# Designing a minibinder for ribosomal protein uS8

How can a small helical protein cover a surface where prolines and other nonpolar residues lie beside charged side chains and exposed backbone? That is the problem posed by this site on small ribosomal subunit protein uS8.

Target sequence: MRLDPLSDALSAIKNAEMVGKKEIYVSPTSKVLGHTLRILKEYGYIEDYEYIENHRGGIYKIMLRGRIHNIGRVKPPIPVKWREIELLERRFLPAYTMGLLIITTPKGILSNEEAKKERIGGRIIAYVY

Starting binder, 63 residues: EPDIYDGLTPEQKEIVFDLYELAIEFEGEKISFAEYARQNGFSDEQLELYLEVMRRYREAMAQ

Modelled complex:
């Protein structure tokens, strides 16, 4: 089975939020996961995150705040043109303006709102609400 | 919106999308992206698909 730090971390966050944990540690890391955590913090879904070097792929300490109802990996990733992003929001998110889609694009990892603003598409890799 | 994927099959588009992700992981490496892609199992032909799409993308954004 191939290592998937993003899938593992999102599952760990989901489980921790369900039981009210305030922090968790996930390893190994990836830059895709790191950018995903950046977006989660920017939109207030997590309190903070911290990279800890262990010379074995790294550790993220993730400080939770109880704001995540659901979070998940989209695998296989779903291609989306920027004009189609709102259609996919309806598929994954409970209401207009609630939640996020995380999208890989030629410019890097963006939220659905950032991708719409930049008018670029990509592949949806995760959702959170 | 410009069709930067024109002429690519669905399978070829998936290769390009995989290379978008690889490019994110590449940051800070001492070798070229081409060498990094080869080490991660991408052929030169697959890399050329990605580079062509990126050229089209940069042209589209310059307008």
């Amino acid at each position: 089975m191939r290592l998937d730090p993003l899938s593992d971390a999102l599952s760990a966050i989901k489980n921790a939020e369900m039981v009210g944990k305030k922090e968790i540690y996930v390893s190994p890391t990836s830059k895709v996961l790191g950018h995903t955590l950046r977006i989660l913090k920017e939109y207030g879904y997590i309190e903070d995150y911290e990279y800890i070097e262990n010379h074995r792929g790294g550790i993220y300490k993730i400080m939770l705040r109880g704001r995540i109802h659901n979070i998940g990996r989209v695998k296989p990733p779903i291609p989306v043109k920027w004009r189609e992003i709102e259609l996919l929001e309806r598929r994954f998110l409970p209401a207009y303006t609630m939640g996020l889609l995380i999208i890989t694009t030629p410019k890097g990892i963006l939220s659905n709102e950032e991708a719409k603003k930049e008018r670029i598409g990509g592949r949806i890799i995760a959702y959170v609400y | 919106e410009p069709d930067i994927y024109d002429g690519l099959t669905p399978e070829q588009k998936e290769i390009v999308f995989d290379l978008y992700e690889l490019a994110i992981e590449f940051e800070g490496e001492k070798i070229s992206f081409a060498e990094y892609a080869r080490q991660n199992g991408f052929s030169d032909e697959q890399l050329e698909l990605y580079l062509e799409v990126m050229r089209r993308y940069r042209e589209a954004m310059a307008q």

All structures and binding effects here come from computation, not measurement. Each trial edits the binder's parent sequence, the best design so far, and edits carry forward only where stated.

## Trial 1: F17T and Y20L

In helix 1, F17 rests against target P79, G122 and R123, and Y20 against target T105 and P106. Does the F17T, Y20L variant bind less well?

Yes, it is predicted to bind far less well, with no reliable pose. Removing two rings probably costs packing, though their shares are unknown.

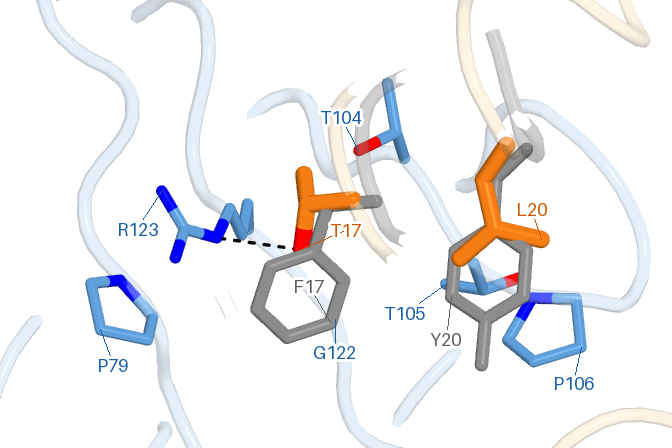
F17T and Y20L near target P79, P106 and R123, with old side chains gray, new ones orange and target residues blue. Dashes in these pictures mark polar contacts in a single prediction; the text goes by what most predictions agree on, which may be fewer bonds.

## Trial 2: E1L and M54H

Loop residue E1 hydrogen-bonds to target W82, while M54 in helix 3 touches target P106. How do E1L and M54H affect recognition?

Predicted recognition suffers greatly, and the binder's placement becomes uncertain. Leucine lacks a hydrogen-bonding side chain, and histidine may be too polar beside proline.

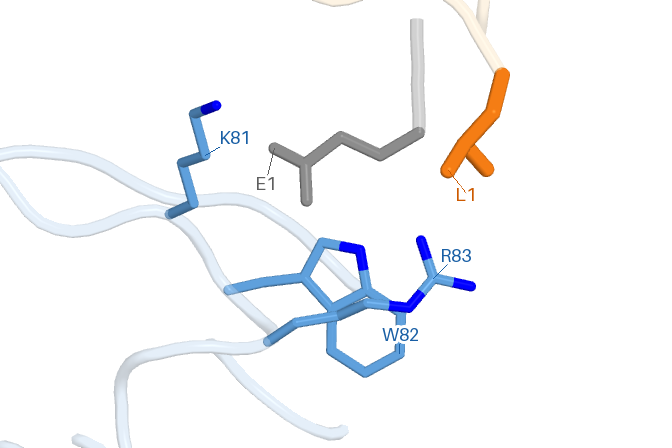
E1L near target W82, overlaid on the parent's pose.

## Trial 3: E1K and Y57H

E1 meets target W82, and Y57 in helix 3 covers target P106 and I120. If E1K and Y57H were made, would binding suffer?

Yes, computed binding suffers severely, and no convincing complex emerges. The charge reversal or the smaller, more polar ring could be responsible.

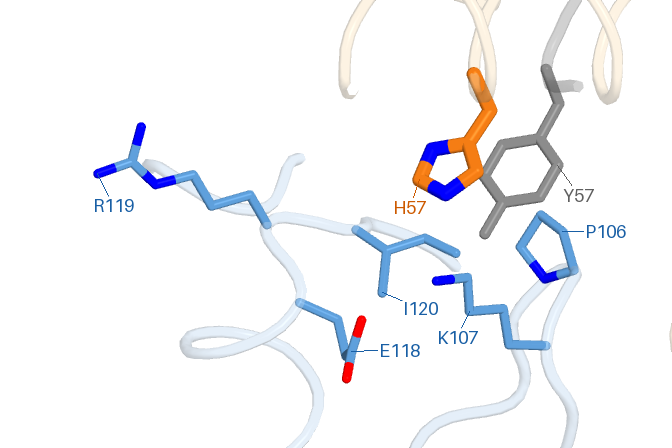
Y57H near target P106 and I120.

## Trial 4: Y20L and I24V

Y20 contacts target T105 and P106; I24, a turn along helix 1, contacts target K31, V32, G108 and I109. Do Y20L and I24V make a stronger partner?

Yes, a far stronger one is predicted, and both edits enter the parent sequence. The pair keeps every contact except G108. Binder I4 and Y5 gain target P106 and G121 respectively, while E1 leaves target W82 and E21 leaves target T104. Smaller nonpolar side chains may let the binder seat better.

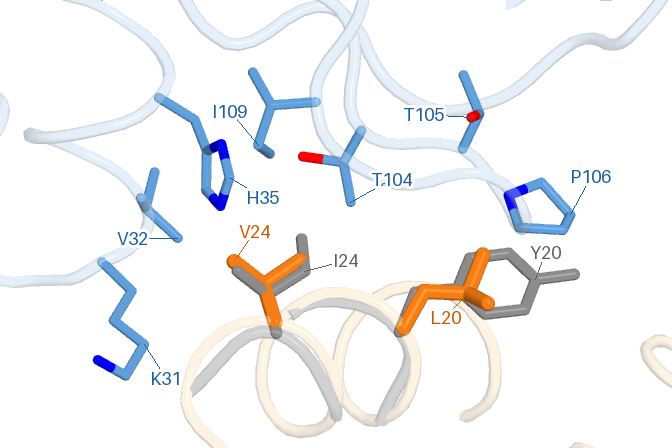
I24V and Y20L near target V32, P106 and I109.

## Trial 5: E1K and E21Q

E1 now forms a salt bridge with target R83, and E21 in helix 1 with target R123. Would you expect E1K and E21Q to destabilise the complex?

Yes, the modelled complex is greatly destabilised and has no dependable pose. Removing two negative charges that face arginines is a plausible cause.

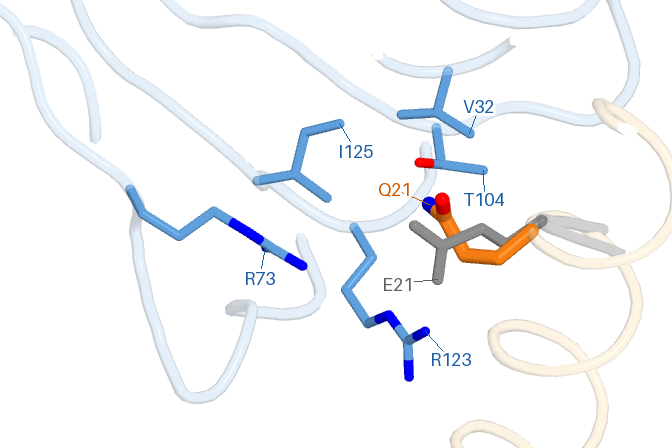
E21Q near target V32 and R123, overlaid on the parent's pose.

## Trial 6: L20F and A34E

L20 touches target T105 and P106; A34 in helix 2 has no lasting target contact. Does the L20F, A34E variant bind less well?

Yes, far less well by prediction. F20 keeps both neighbours and E34 gains none, but binder E1, I4 and Y5 each lose an interaction. The contacts do not reveal which edit causes this.

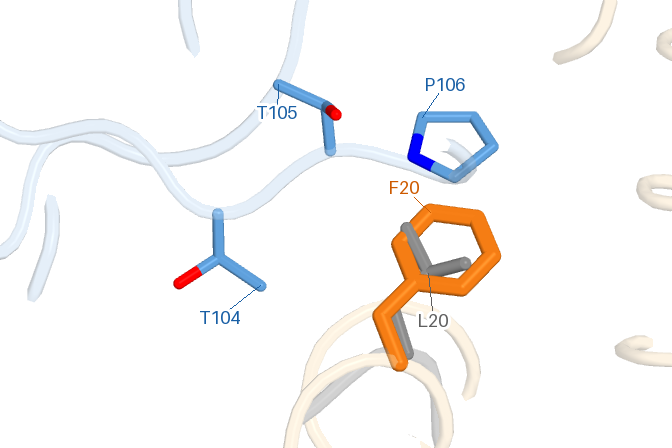
L20F near target T105 and P106.

## Trial 7: V24I and E25D

V24 meets target K31, V32 and I109, while its helix neighbour E25 hydrogen-bonds to the target backbone at K31 and V32. What do V24I and E25D do to recognition?

Computed recognition suffers greatly. I24 keeps valine's contacts, but D25 only grazes the target. Aspartate is probably too short for those hydrogen bonds, though isoleucine's bulk may also matter.

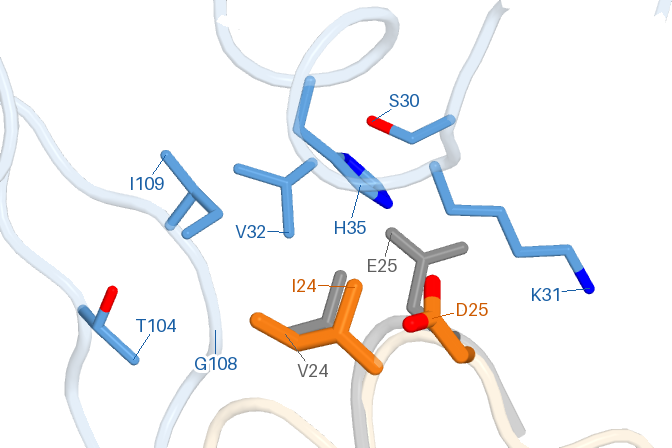
V24I and E25D near target K31, V32 and I109.

## Trial 8: E14F and E21H

E14 and E21, both in helix 1, form salt bridges with target R123. With E14F and E21H, would binding suffer?

Yes, predicted binding falls sharply. F14 merely brushes target P79 and R123, and H21 retains only a contact with target V32. Losing both salt bridges likely explains the drop.

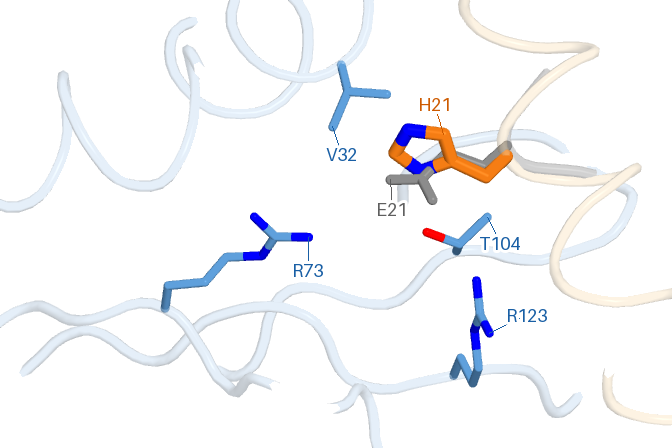
E21H near target V32 and R123.

## Trial 9: D3L and E27I

In the binder's loops, D3 skims target K81, and E27 forms a salt bridge with target K31. Do D3L and E27I give the target a stronger partner?

No, a far weaker one is predicted, with no trustworthy placement. Nonpolar side chains may fit poorly where acids face lysines.

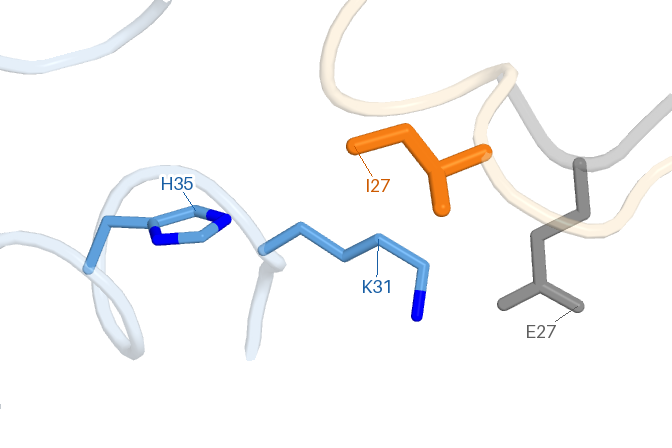
E27I near target K31 and H35, overlaid on the parent's pose.

## Trial 10: F17L and V24Y

F17 covers target P79, G122 and R123; V24 sits against target K31, V32 and I109. Would F17L and V24Y destabilise the complex?

Yes, severe destabilisation is expected, and the pose is unresolved. Tyrosine may crowd valine's space, while leucine may cover less than a flat ring.

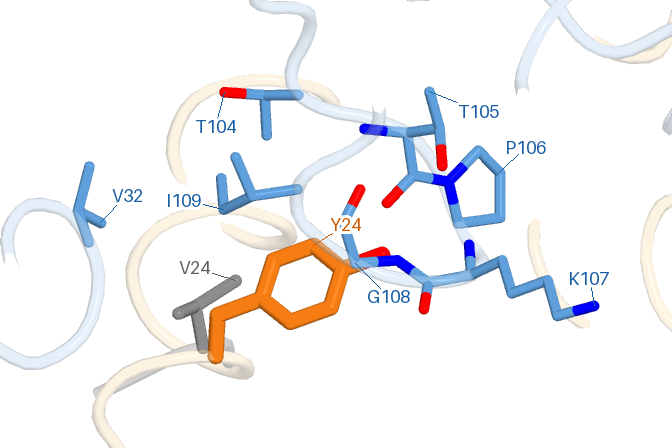
V24Y near target V32 and I109, overlaid on the parent's pose.

## Trial 11: A60M and M61K

In helix 3, A60 makes no persistent target contact, and M61 scarcely reaches target E118 and I120. Does the A60M, M61K variant bind less well?

No, it is predicted to bind better, and both edits join the parent sequence. M60 touches target I120, and K61 forms a salt bridge with target E118. Either addition could supply the gain.

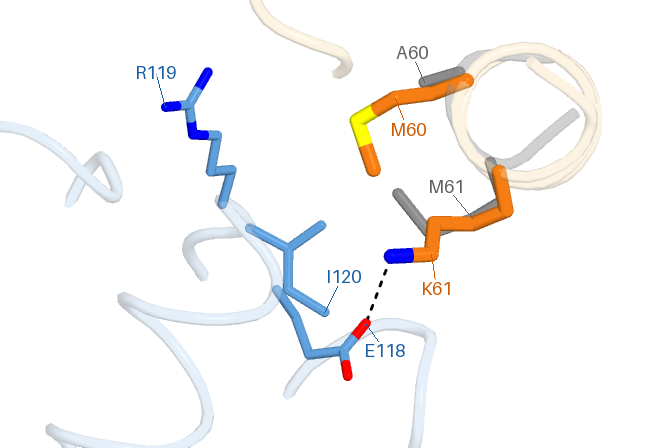
M61K and A60M near target E118 and I120.

## Trial 12: V24W and Y57E

V24 contacts target K31, V32 and I109; Y57 lies against target P106, K107 and I120. How does recognition respond to V24W and Y57E?

Modelled recognition suffers greatly, leaving no credible pose. Tryptophan is probably too bulky, and glutamate puts charge against a largely nonpolar patch.

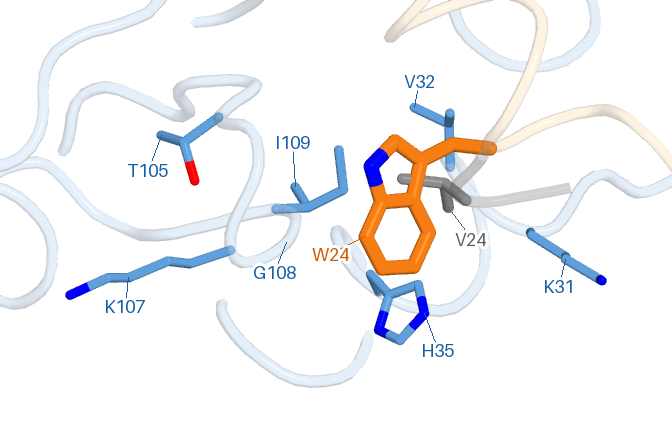
V24W near target K31, V32 and I109.

## Trial 13: E1A and M54E

E1 pairs with target R83, and M54 touches target P106. If E1A and M54E were made, would binding suffer?

Yes, predicted binding weakens. A1 hardly reaches the arginine, E54 has no stable contact, and binder E27 loses its salt bridge to target K31. Lost charge pairing and lost packing may both contribute.

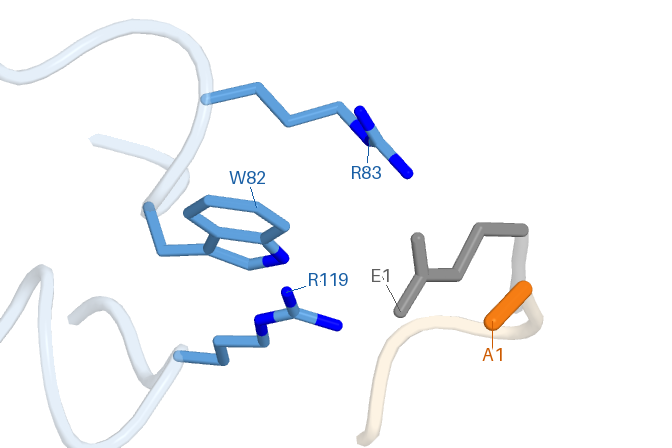
E1A near target W82 and R83.

## Trial 14: L20F and F26H

L20 rests on target T105 and P106; F26 in helix 1 has no regular target contact. Do L20F and F26H make a stronger partner?

No, a roughly equivalent one is predicted, so the parent sequence stays. F20 adds target T104, H26 remains off the interface, and gains elsewhere may offset losses. Phenylalanine's tolerance here suggests that A34E contributes to the drop in trial 6.

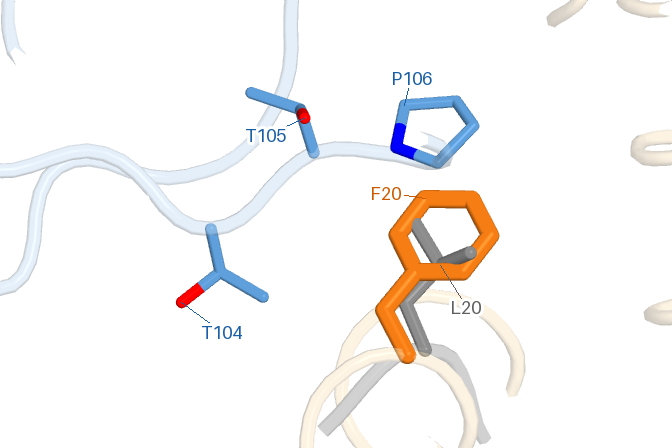
L20F near target T104, T105 and P106.

## Trial 15: Y5L and E25V

Loop residue Y5 hydrogen-bonds to the target backbone at G121, as E25 does at target K31 and V32. Would you expect Y5L and E25V to destabilise the complex?

Yes, computed stability drops steeply, with no clear pose. The likely reason is that neither new side chain can form hydrogen bonds.

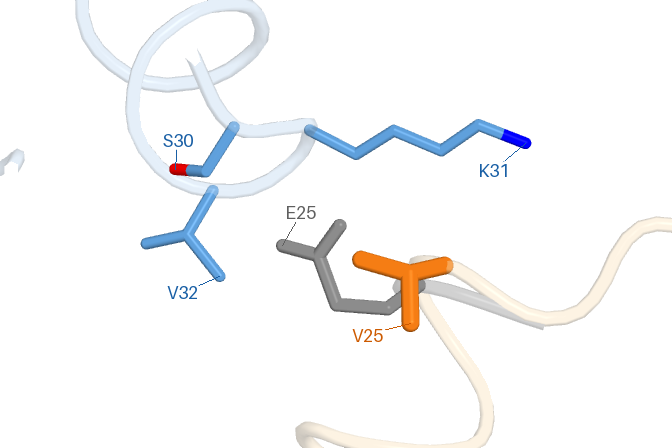
E25V near target S30, K31 and V32.

## Trial 16: L20N and E25W

L20 covers target T105 and P106, and E25 holds the target backbone at K31 and V32. Does the L20N, E25W variant bind less well?

Yes, predicted binding is far weaker, and the placement is uncertain. Asparagine may be too polar here, and bulky tryptophan cannot accept hydrogen bonds as glutamate does.

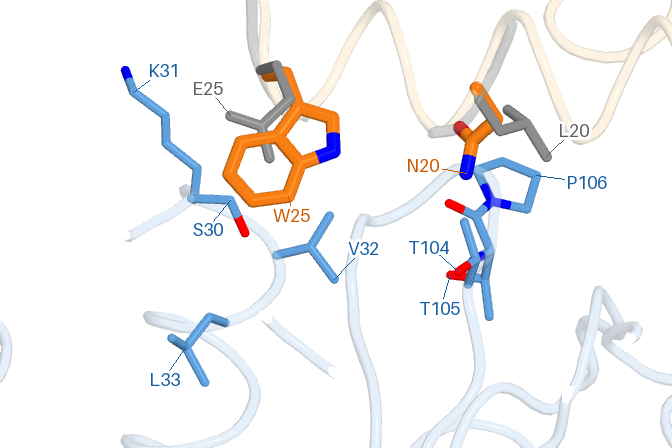
E25W and L20N near target K31, V32 and P106, overlaid on the parent's pose.

## Trial 17: F17Y and F26H

F17 lies against target P79, G122 and R123, while F26 is off the interface. How do F17Y and F26H affect recognition?

Predicted recognition improves, and both edits enter the parent sequence. Y17 keeps the ring's contacts, and H26 makes no steady ones. Binder E25 gains a hydrogen bond to target S30, and E27 trades its salt bridge with target K31 for a hydrogen bond to target H35. These shifts may help, but neither edit is tested alone.

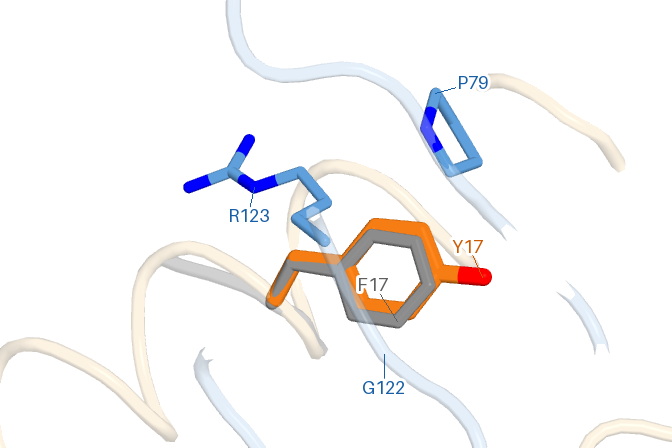
F17Y near target P79, G122 and R123.

## Trial 18: E14Q and Y17E

E14 pairs with target R123, and Y17 covers that arginine along with target P79 and G122. With E14Q and Y17E, would binding suffer?

Yes, modelled binding suffers heavily, and no reliable arrangement appears. An acid at position 17 apparently cannot replace both the ring and the neighbouring charge.

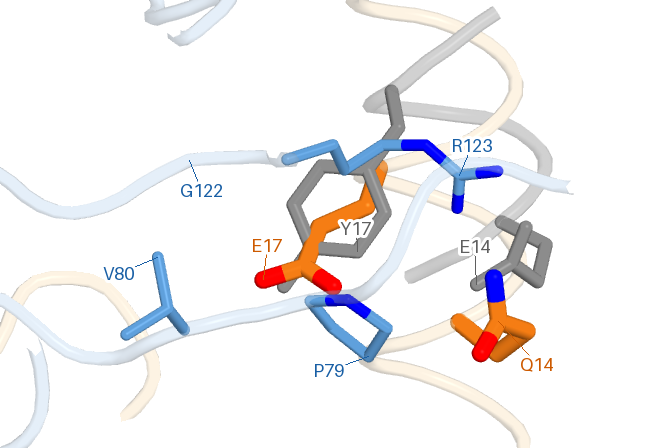
Y17E and E14Q near target P79 and R123.

## Trial 19: Y5L and E25K

Y5 hydrogen-bonds to target G121, and E25 to target S30, K31 and V32. Do Y5L and E25K give the target a stronger partner?

No, a far weaker one is predicted. L5 loses steady contact, K25 only brushes target K31, and binder I4 leaves target P106. Lost hydrogen bonds and repulsion between lysines are plausible causes.

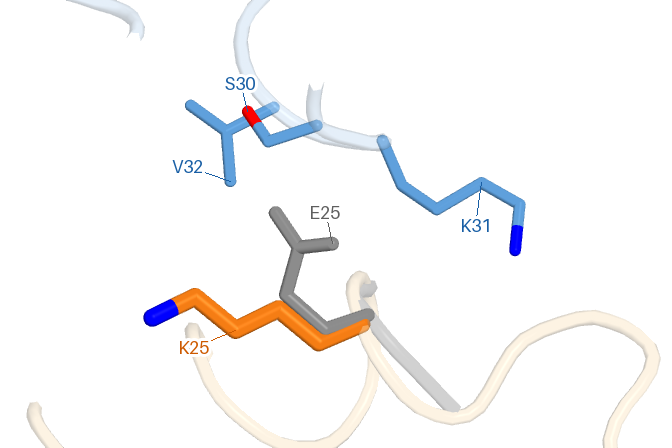
E25K near target S30, K31 and V32.

## What this target wants

The best design comes from trial 17 and is predicted to bind far better than the start. It carries F17Y, Y20L, I24V, F26H, A60M and M61K.

Final binder: EPDIYDGLTPEQKEIVYDLLELAVEHEGEKISFAEYARQNGFSDEQLELYLEVMRRYREMKAQ

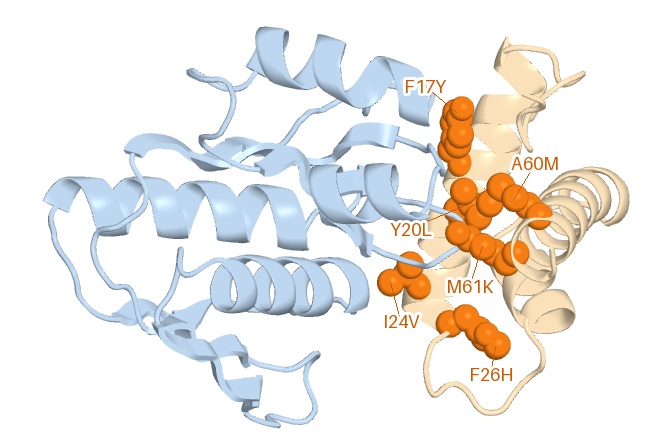
The final complex, with the target pale blue, the binder pale orange and side chains that differ from the start as orange spheres.

Because the edits come in pairs, preferences at single positions are inferences. Along binder helix 1, the predictions favor acids at 14, 18 and 21 around target R123 (18 is never edited), an aromatic ring at 17, a nonpolar residue such as leucine at 20, compact valine at 24, and glutamate at 25 to reach the target backbone.

Around that core, they favor binder Y5 against target G121, acids at 1 and 27, and M54 and Y57 over target P106. Binder K61 adds a salt bridge to target E118, whereas M60's contact does not persist in the final model.

They disfavor large rings at binder position 24, losing the ring at 17, replacing E25, removing the acids facing target R123, and putting histidine or glutamate at 54 or 57.